User: How can a minibinder grip a mostly helical site where greasy side chains lie among many charged ones? The target is a bacterial PIN domain-containing protein.

Target sequence: MSNKARYVFDTNVIVSALLFEQGNPGQAFYKALDETEILLSEEVVREINDVLSRERFDRYVAWKEREQFLQLLIRETTLVKITEEIQECRDPKDDKFLELAVSGGASHLITGNPDLLALDPFRGIRILTPKQFLDSLTEHK

Starting binder: QFEEAIREVVSGARRLSKGNESKRLAAWVALILLGQALEKIENNDPEDEETAHKISLDLSTALSILRKYENQ

Computed backbone of the complex, before any changes:
């Protein structure tokens, strides 16, 4: 059993990591792949898959690269069964990230969404931006 | 063009459905993605390039999930 802390990333952060590897979302996501256990649920997998299928990304990322990113994502993350329904967000579509974090025993949720950030801390789960996560790592080293 | 991938998803999901809790979850998620792919095939022109890419991504993601959890 891994002693790694369990993390949830919202879909926009994950997609931004593919598009802008050197930005805060990319640095946070790839650092977390190395140091944490990133969790996904069925609903989050479906959302990432749907977003990455959109033709608007054709100008920036080839289909093969998007497929390879999804393969990496699935390989490196842990699928979690949702065990609790949560209704806390202004936009109900965002509740799935809280449900995943609670069901999976995550310590952190990484997001740029102000509505989610306003809930920090949620049942002991810290809700941080990518930048705040990265800054927290350098403060302890 | 999608028949072989569809057969692989069905076969893998059938095998994992007999496994532990994590394997059964993986099979269920893969079958949901398969359902999305089949709906796109039924409701669209699968020869359309954009549609074909979306179908391929659904199936590829399903296969990736099945392959990861088969090895556990």
């Amino acid at each position: 059993m891994s002693n790694k802390a369990r993390y949830v990333f919202d879909t926009n952060v994950i997609v931004s990591a593919l598009l802008f590897e050197q930005g805060n979302p990319g640095q946070a996501f790839y650092k977390a792949l190395d140091e944490t256990e990133i969790l996904l649920s069925e609903e989050v997998v479906r959302e990432i898959n749907d977003v990455l299928s959109r033709e608007r990304f054709d100008r920036y990322v080839a289909w093969k690269e998007r497929e390879q990113f999804l393969q990496l994502l699935i390989r490196e993350t842990t699928l979690v069964k949702i065990t609790e329904e949560i209704q806390e967000c202004r936009d109900p579509k965002d509740d799935k990230f809280l449900e995943l974090a609670v069901s999976g025993g995550a310590s952190h949720l990484i997001t740029g969404n102000p509505d989610l950030l306003a809930l920090d801390p949620f049942r002991g789960i810290r809700i941080l931006t990518p930048k705040q996560f990265l800054d927290s790592l350098t403060e302890h080293k | 063009q999608f028949e072989e991938a569809i057969r692989e998803v069905v076969s893998g999901a059938r095998r994992l459905s007999k496994g532990n809790e994590s394997k059964r979850l993986a099979a269920w998620v893969a079958l949901i993605l398969l359902g999305q792919a089949l709906e796109k095939i039924e409701n669209n022109d699968p020869e359309d390039e954009e549609t074909a890419h979306k179908i391929s991504l659904d199936l590829s993601t399903a296969l990736s999930i099945l392959r990861k959890y088969e090895n556990q």

Reply: It has to cover the nonpolar patches while giving nearby polar groups partners or access to water. Initially, the binder's second helix lies against target E42, R46 and L79 to K81, and its third runs from target E55 past W63 and I74 to L79. All structures and changes in binding here come from computation, not measurement.

User: What does Q36M/S60T do to the binder?

Reply: Binder Q36 rests on target R46, and S60 only grazes target Q71. Predicted binding is improved, and this mutant becomes the working design. M36 stays on R46, while T60 meets target E67 and Q71. Binder S56 also gains a hydrogen bond to E67, and binder L33 and L57 reach target N49 and R66, respectively. Closer packing probably helps, though neither mutation can be credited alone.

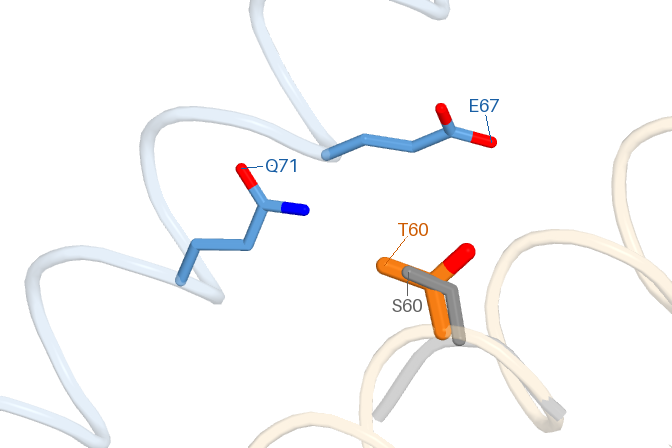
S60T beside target E67 and Q71, with the old side chain gray, the new one orange and target residues blue. In every panel, a dashed line is a polar contact in that particular model; the text follows the consensus of the predictions, so the two can differ.

User: And V29D/K54I?

Reply: Binder V29 touches target E42 and L79, and K54 touches target S53. The mutant ranks far worse, with no reliable bound structure. An aspartate between an acid and a leucine is plausibly costly, but K54I may contribute.

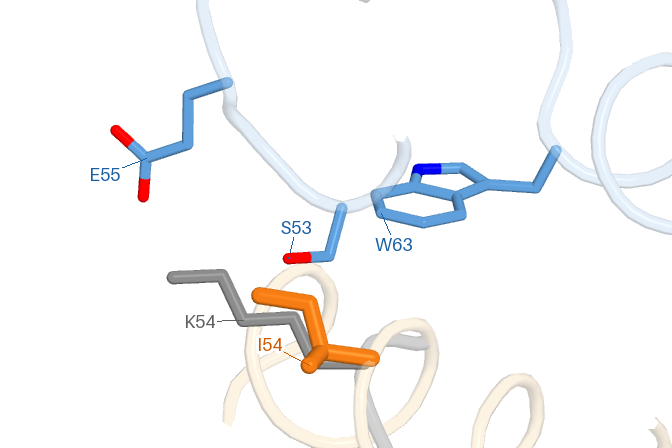
K54I overlaid on the earlier pose, near target S53, E55 and W63.

User: What about H53N alone?

Reply: Binder H53 lies against target W63. Computed binding goes down, so histidine stays. N53 still touches W63, but binder T60 loses target E67. A ring probably covers the tryptophan better than a small amide does.

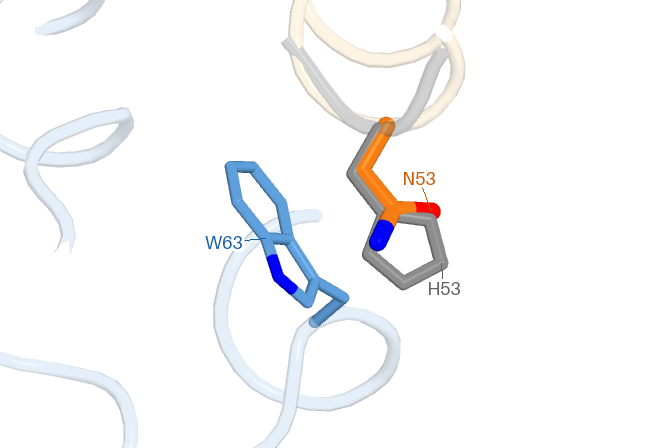
H53N beside target W63.

User: How does L25A fare?

Reply: Binder L25, in the second helix, sits against the target loop at L79, V80 and K81. This mutant is expected to be a much weaker binder, and its placement is uncertain. Alanine is probably too short to cover that loop.

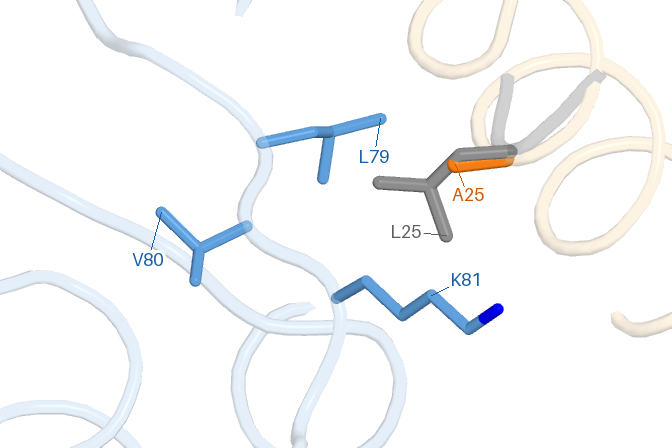
L25A overlaid on the earlier pose, with target L79, V80 and K81.

User: What happens with G35N/E47G?

Reply: Neither binder G35, in the second helix, nor E47, in a loop, touches the target consistently. Predicted binding is sharply reduced, and no dependable complex emerges. The contacts do not explain this; the binder's own fold may be disturbed.

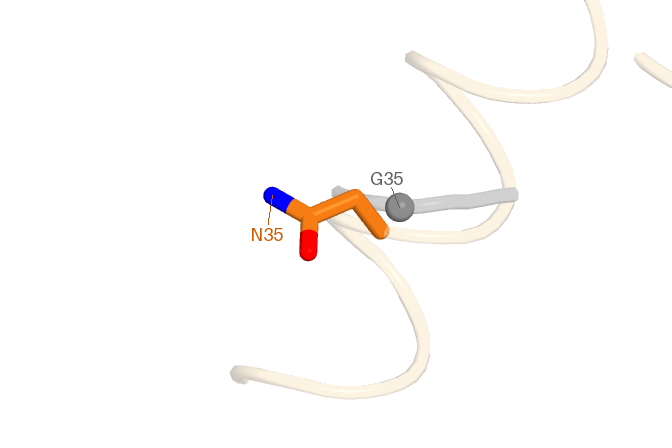
G35N, with no target residue close enough to draw.

User: And I32W?

Reply: Binder I32 nestles against target E42 and R46. The mutation is expected to hurt greatly, leaving the bound arrangement unresolved. The bulky indole may not fit the space that isoleucine fills.

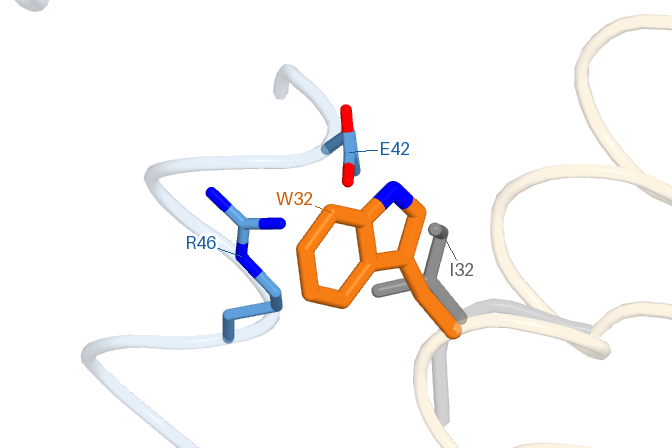
I32W with target E42 and R46.

User: What does K68R do?

Reply: Binder K68 hydrogen-bonds to the backbone of target I74, R75 and T77, and leans on the first two. Computed binding drops steeply, with no trustworthy pose. Both residues are positive, so shape is the likely issue: lysine's compact ammonium can sit among carbonyls at a helix end, where arginine's broad, flat tip may not.

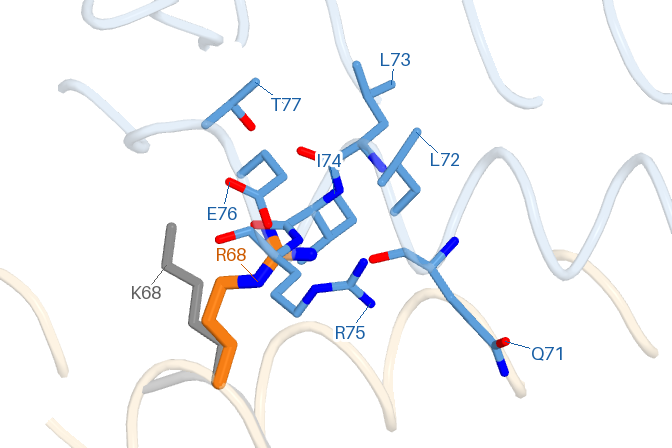
K68R overlaid on the earlier pose, beside target Q71 through T77.

User: How about E21Q/S64N?

Reply: Binder E21 forms a salt bridge with target K81, and S64 touches target I74. The pair ranks far worse and cannot be placed reliably. Losing the charge pair, crowding I74, or both could be responsible.

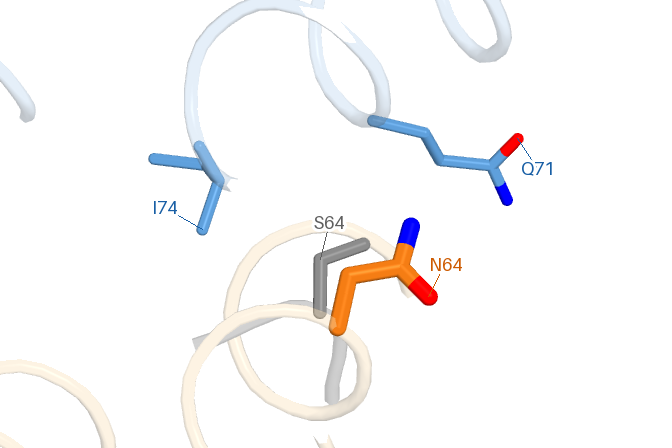
S64N overlaid on the earlier pose, near target Q71 and I74.

User: What about E50K?

Reply: Binder E50, in the third helix, sits close to two other acids, target E55 and D58. The mutant is expected to be a stronger binder and becomes the working design, keeping M36 and T60. K50 lies against E55 and forms a salt bridge with it. Binder K54 also pairs with E55, although L57 loses target W63. Turning repulsion into attraction is the likely benefit.

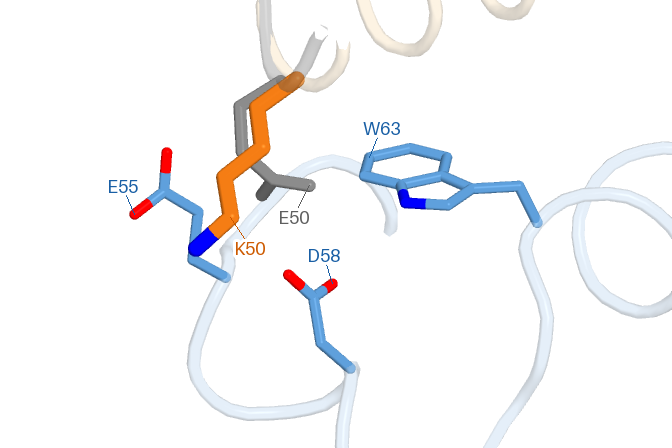
E50K with target E55, D58 and W63.

User: And K50N/Y69M?

Reply: Binder K50 pairs with target E55, while Y69 rests on target L79 and hydrogen-bonds to its backbone. Predicted binding is greatly reduced, without a clear docking arrangement. Asparagine lacks the charge and methionine lacks the hydroxyl, so either loss could matter.

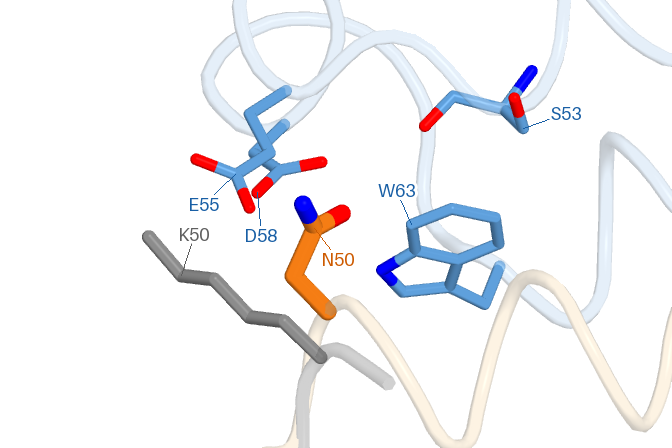
K50N overlaid on the earlier pose, with target S53, E55, D58 and W63.

User: What comes of K50R/T60L?

Reply: Binder K50 again starts paired with target E55, and T60 touches target E67 and Q71. Computed binding goes up, so both mutations enter the working design. R50 still touches E55, forms a salt bridge with target D58 and hydrogen-bonds to the backbone of target S53, though it approaches positive target R66. L60 keeps threonine's partners, and binder L33 gains target V45. Binder K54 loses its salt bridge and S56 its hydrogen bond. Arginine's reach may outweigh those losses, but leucine's share is not isolated.

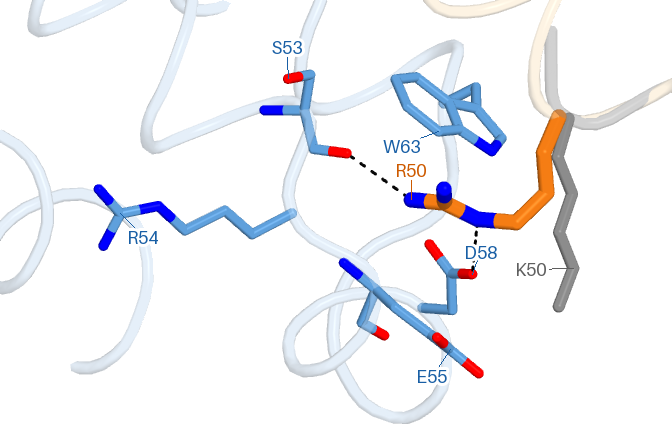
K50R among target S53, R54, E55, D58 and W63.

User: How does V29Y/H53N compare?

Reply: Binder V29 contacts target E42 and L79, and H53 contacts target W63. This mutant ranks far worse. Those contacts persist, and Y29 even adds target S41 and hydrogen bonds to the backbone of target E42 and V80. Among other shifts, however, binder I32 loses target R46, and L57 loses its backbone hydrogen bond to target N49. H53N already ranks worse alone, and tyrosine's bulk may compound that by displacing its neighbors.

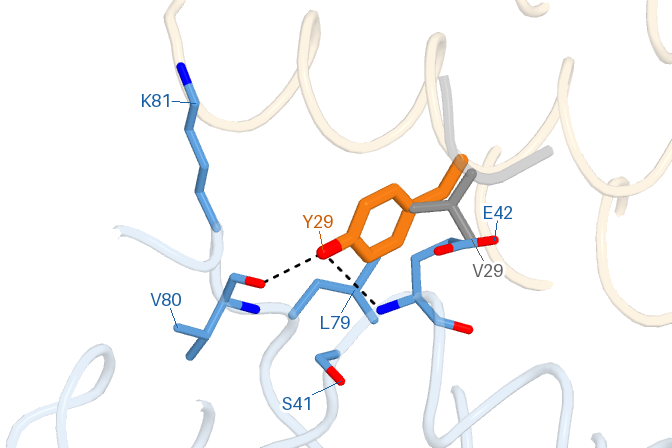
V29Y with target S41, E42, L79, V80 and K81.

User: And D58S/T61L?

Reply: The binder's D58 and T61 both hydrogen-bond to target N49, and T61 also touches target I74. Predicted binding is essentially unchanged, so the working design stays. S58 keeps its bond, while L61 lies against target V45, N49, L70 and I74. Threonine's bond disappears, as do binder L57's backbone bond to N49 and its contact with target S53. Added nonpolar packing may roughly repay these losses.

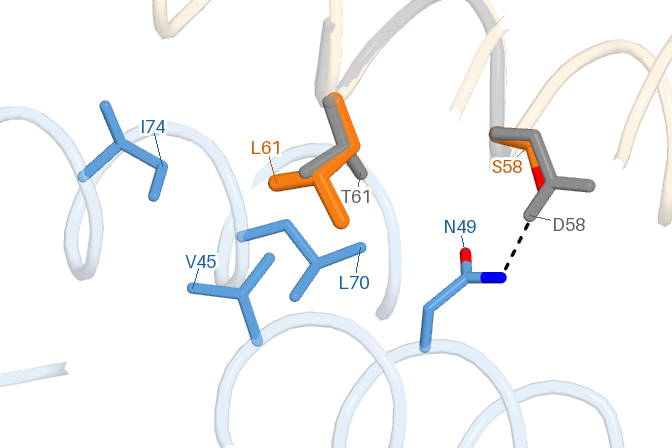
T61L and D58S with target V45, N49, L70 and I74.

User: What about K54W/L57H?

Reply: Binder K54 touches target S53. L57 sits among target L52, S53, R66, E67 and L70, with a backbone hydrogen bond to target N49. The pair is expected to hurt badly, and no convincing complex is modelled. Polar histidine probably suits that partly greasy pocket poorly, though tryptophan could also interfere.

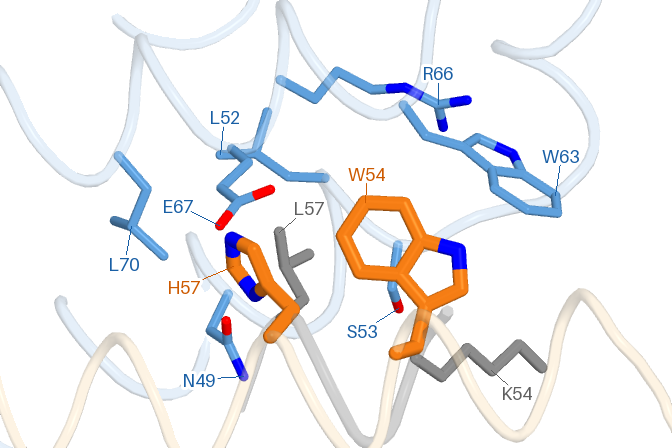
L57H and K54W with target N49, L52, S53, W63, R66, E67 and L70.

User: What does R50P/L60P do?

Reply: Binder R50 engages target S53, E55 and D58, while L60 covers target E67 and Q71. Computed binding falls a long way. P50 has no consistent partner, P60 keeps only E67, and binder I32, L33 and H53 each lose a contact. Proline lacks the backbone NH that helices rely on, so the third helix may distort as well as losing a useful charge.

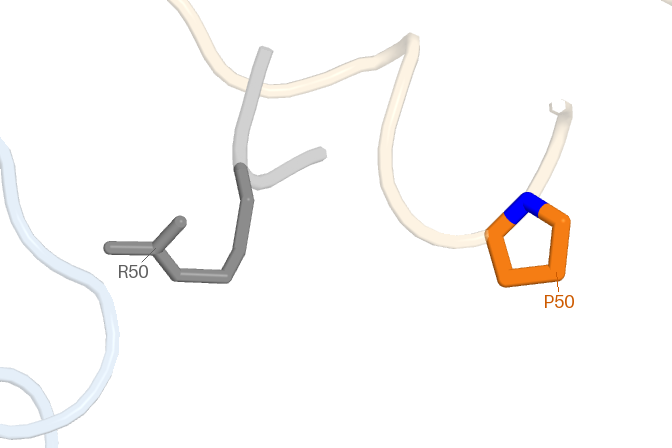
R50P with the old binder overlaid on the new pose and no target residue close enough to draw.

User: How about V29T/L60T?

Reply: Binder V29 meets target E42 and L79, and L60 meets target E67 and Q71. The mutant ranks about the same and is not carried forward. T29 keeps both partners, probably because it is shaped like valine. T60 keeps only Q71, but binder S56 regains its hydrogen bond to E67, which may compensate.

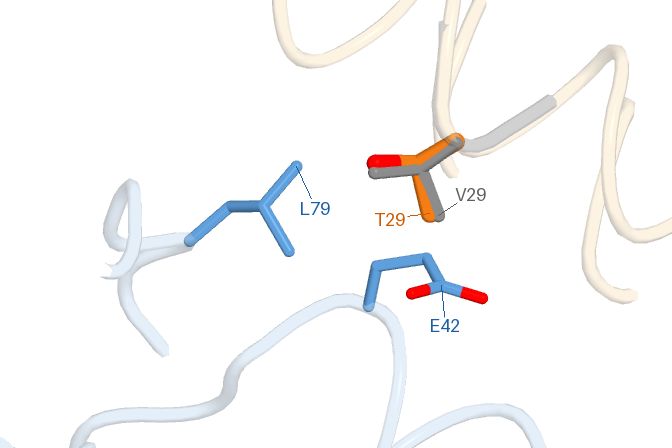
V29T beside target E42 and L79.

User: And R50K/I65E?

Reply: Binder R50 engages target S53, E55 and D58, and I65 lies on target I74. A far weaker binder is expected, with no settled position on the target. Lysine at 50 serves an earlier working design, so suspicion falls mainly on placing charged glutamate against nonpolar I74.

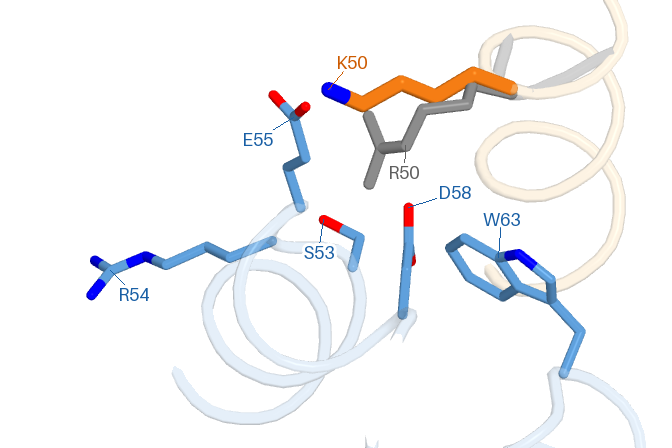
R50K overlaid on the earlier pose, with target S53, R54, E55, D58 and W63.

User: What happens with I65L/Y69N?

Reply: Binder I65 touches target I74, and Y69 holds target L79 through packing and a bond to its backbone. Predicted binding is much reduced. L65 contacts target L70, Q71 and I74, while N69 bonds to Q71 instead of L79, and binder K68 no longer leans on I74. Both mutants lacking Y69 rank far worse, suggesting that its hold on the loop matters, but each carries another mutation.

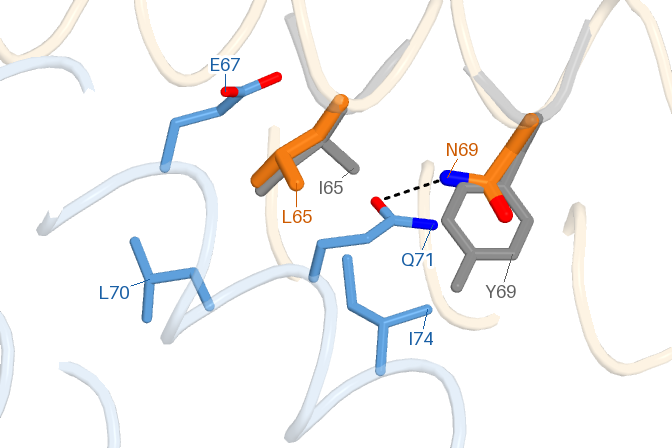
I65L and Y69N near target E67, L70, Q71 and I74, with the old binder overlaid on the new pose.

User: Which design ranks best overall?

Reply: The one carrying Q36M/E50R/S60L relative to the start. It ranks far better than the starting binder, and its interface is predicted with confidence.

Final sequence: QFEEAIREVVSGARRLSKGNESKRLAAWVALILLGMALEKIENNDPEDERTAHKISLDLLTALSILRKYENQ

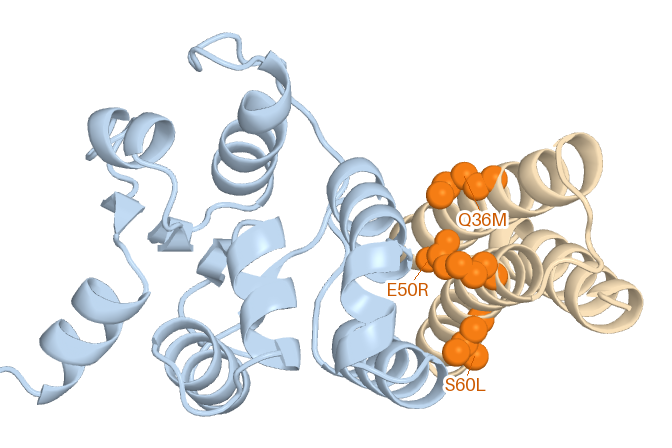
The whole final complex, with the target pale blue, the binder pale orange and side chains that differ from the start as orange spheres.

User: So what does this target want from a binder?

Reply: The predictions favor a positive side chain at binder position 50, facing target E55 and D58. Single mutations also support keeping leucine at 25 against the target's L79 loop, isoleucine at 32 against target E42 and R46, histidine at 53 on target W63, and lysine at 68 for the target backbone around I74 to T77.

Paired mutations give less certain support to nonpolar residues at binder positions 57 and 65, tyrosine at 69, methionine at 36, valine or threonine at 29, and leucine or threonine at 60. Binder positions 58 and 61 appear able to trade some hydrogen bonding for packing.

The predictions disfavor an acid at binder position 50, and probably at 29 and 65. They also argue against shrinking 25, putting a large ring at 32 or perhaps 29, replacing K68 even with arginine, and placing prolines in the third helix.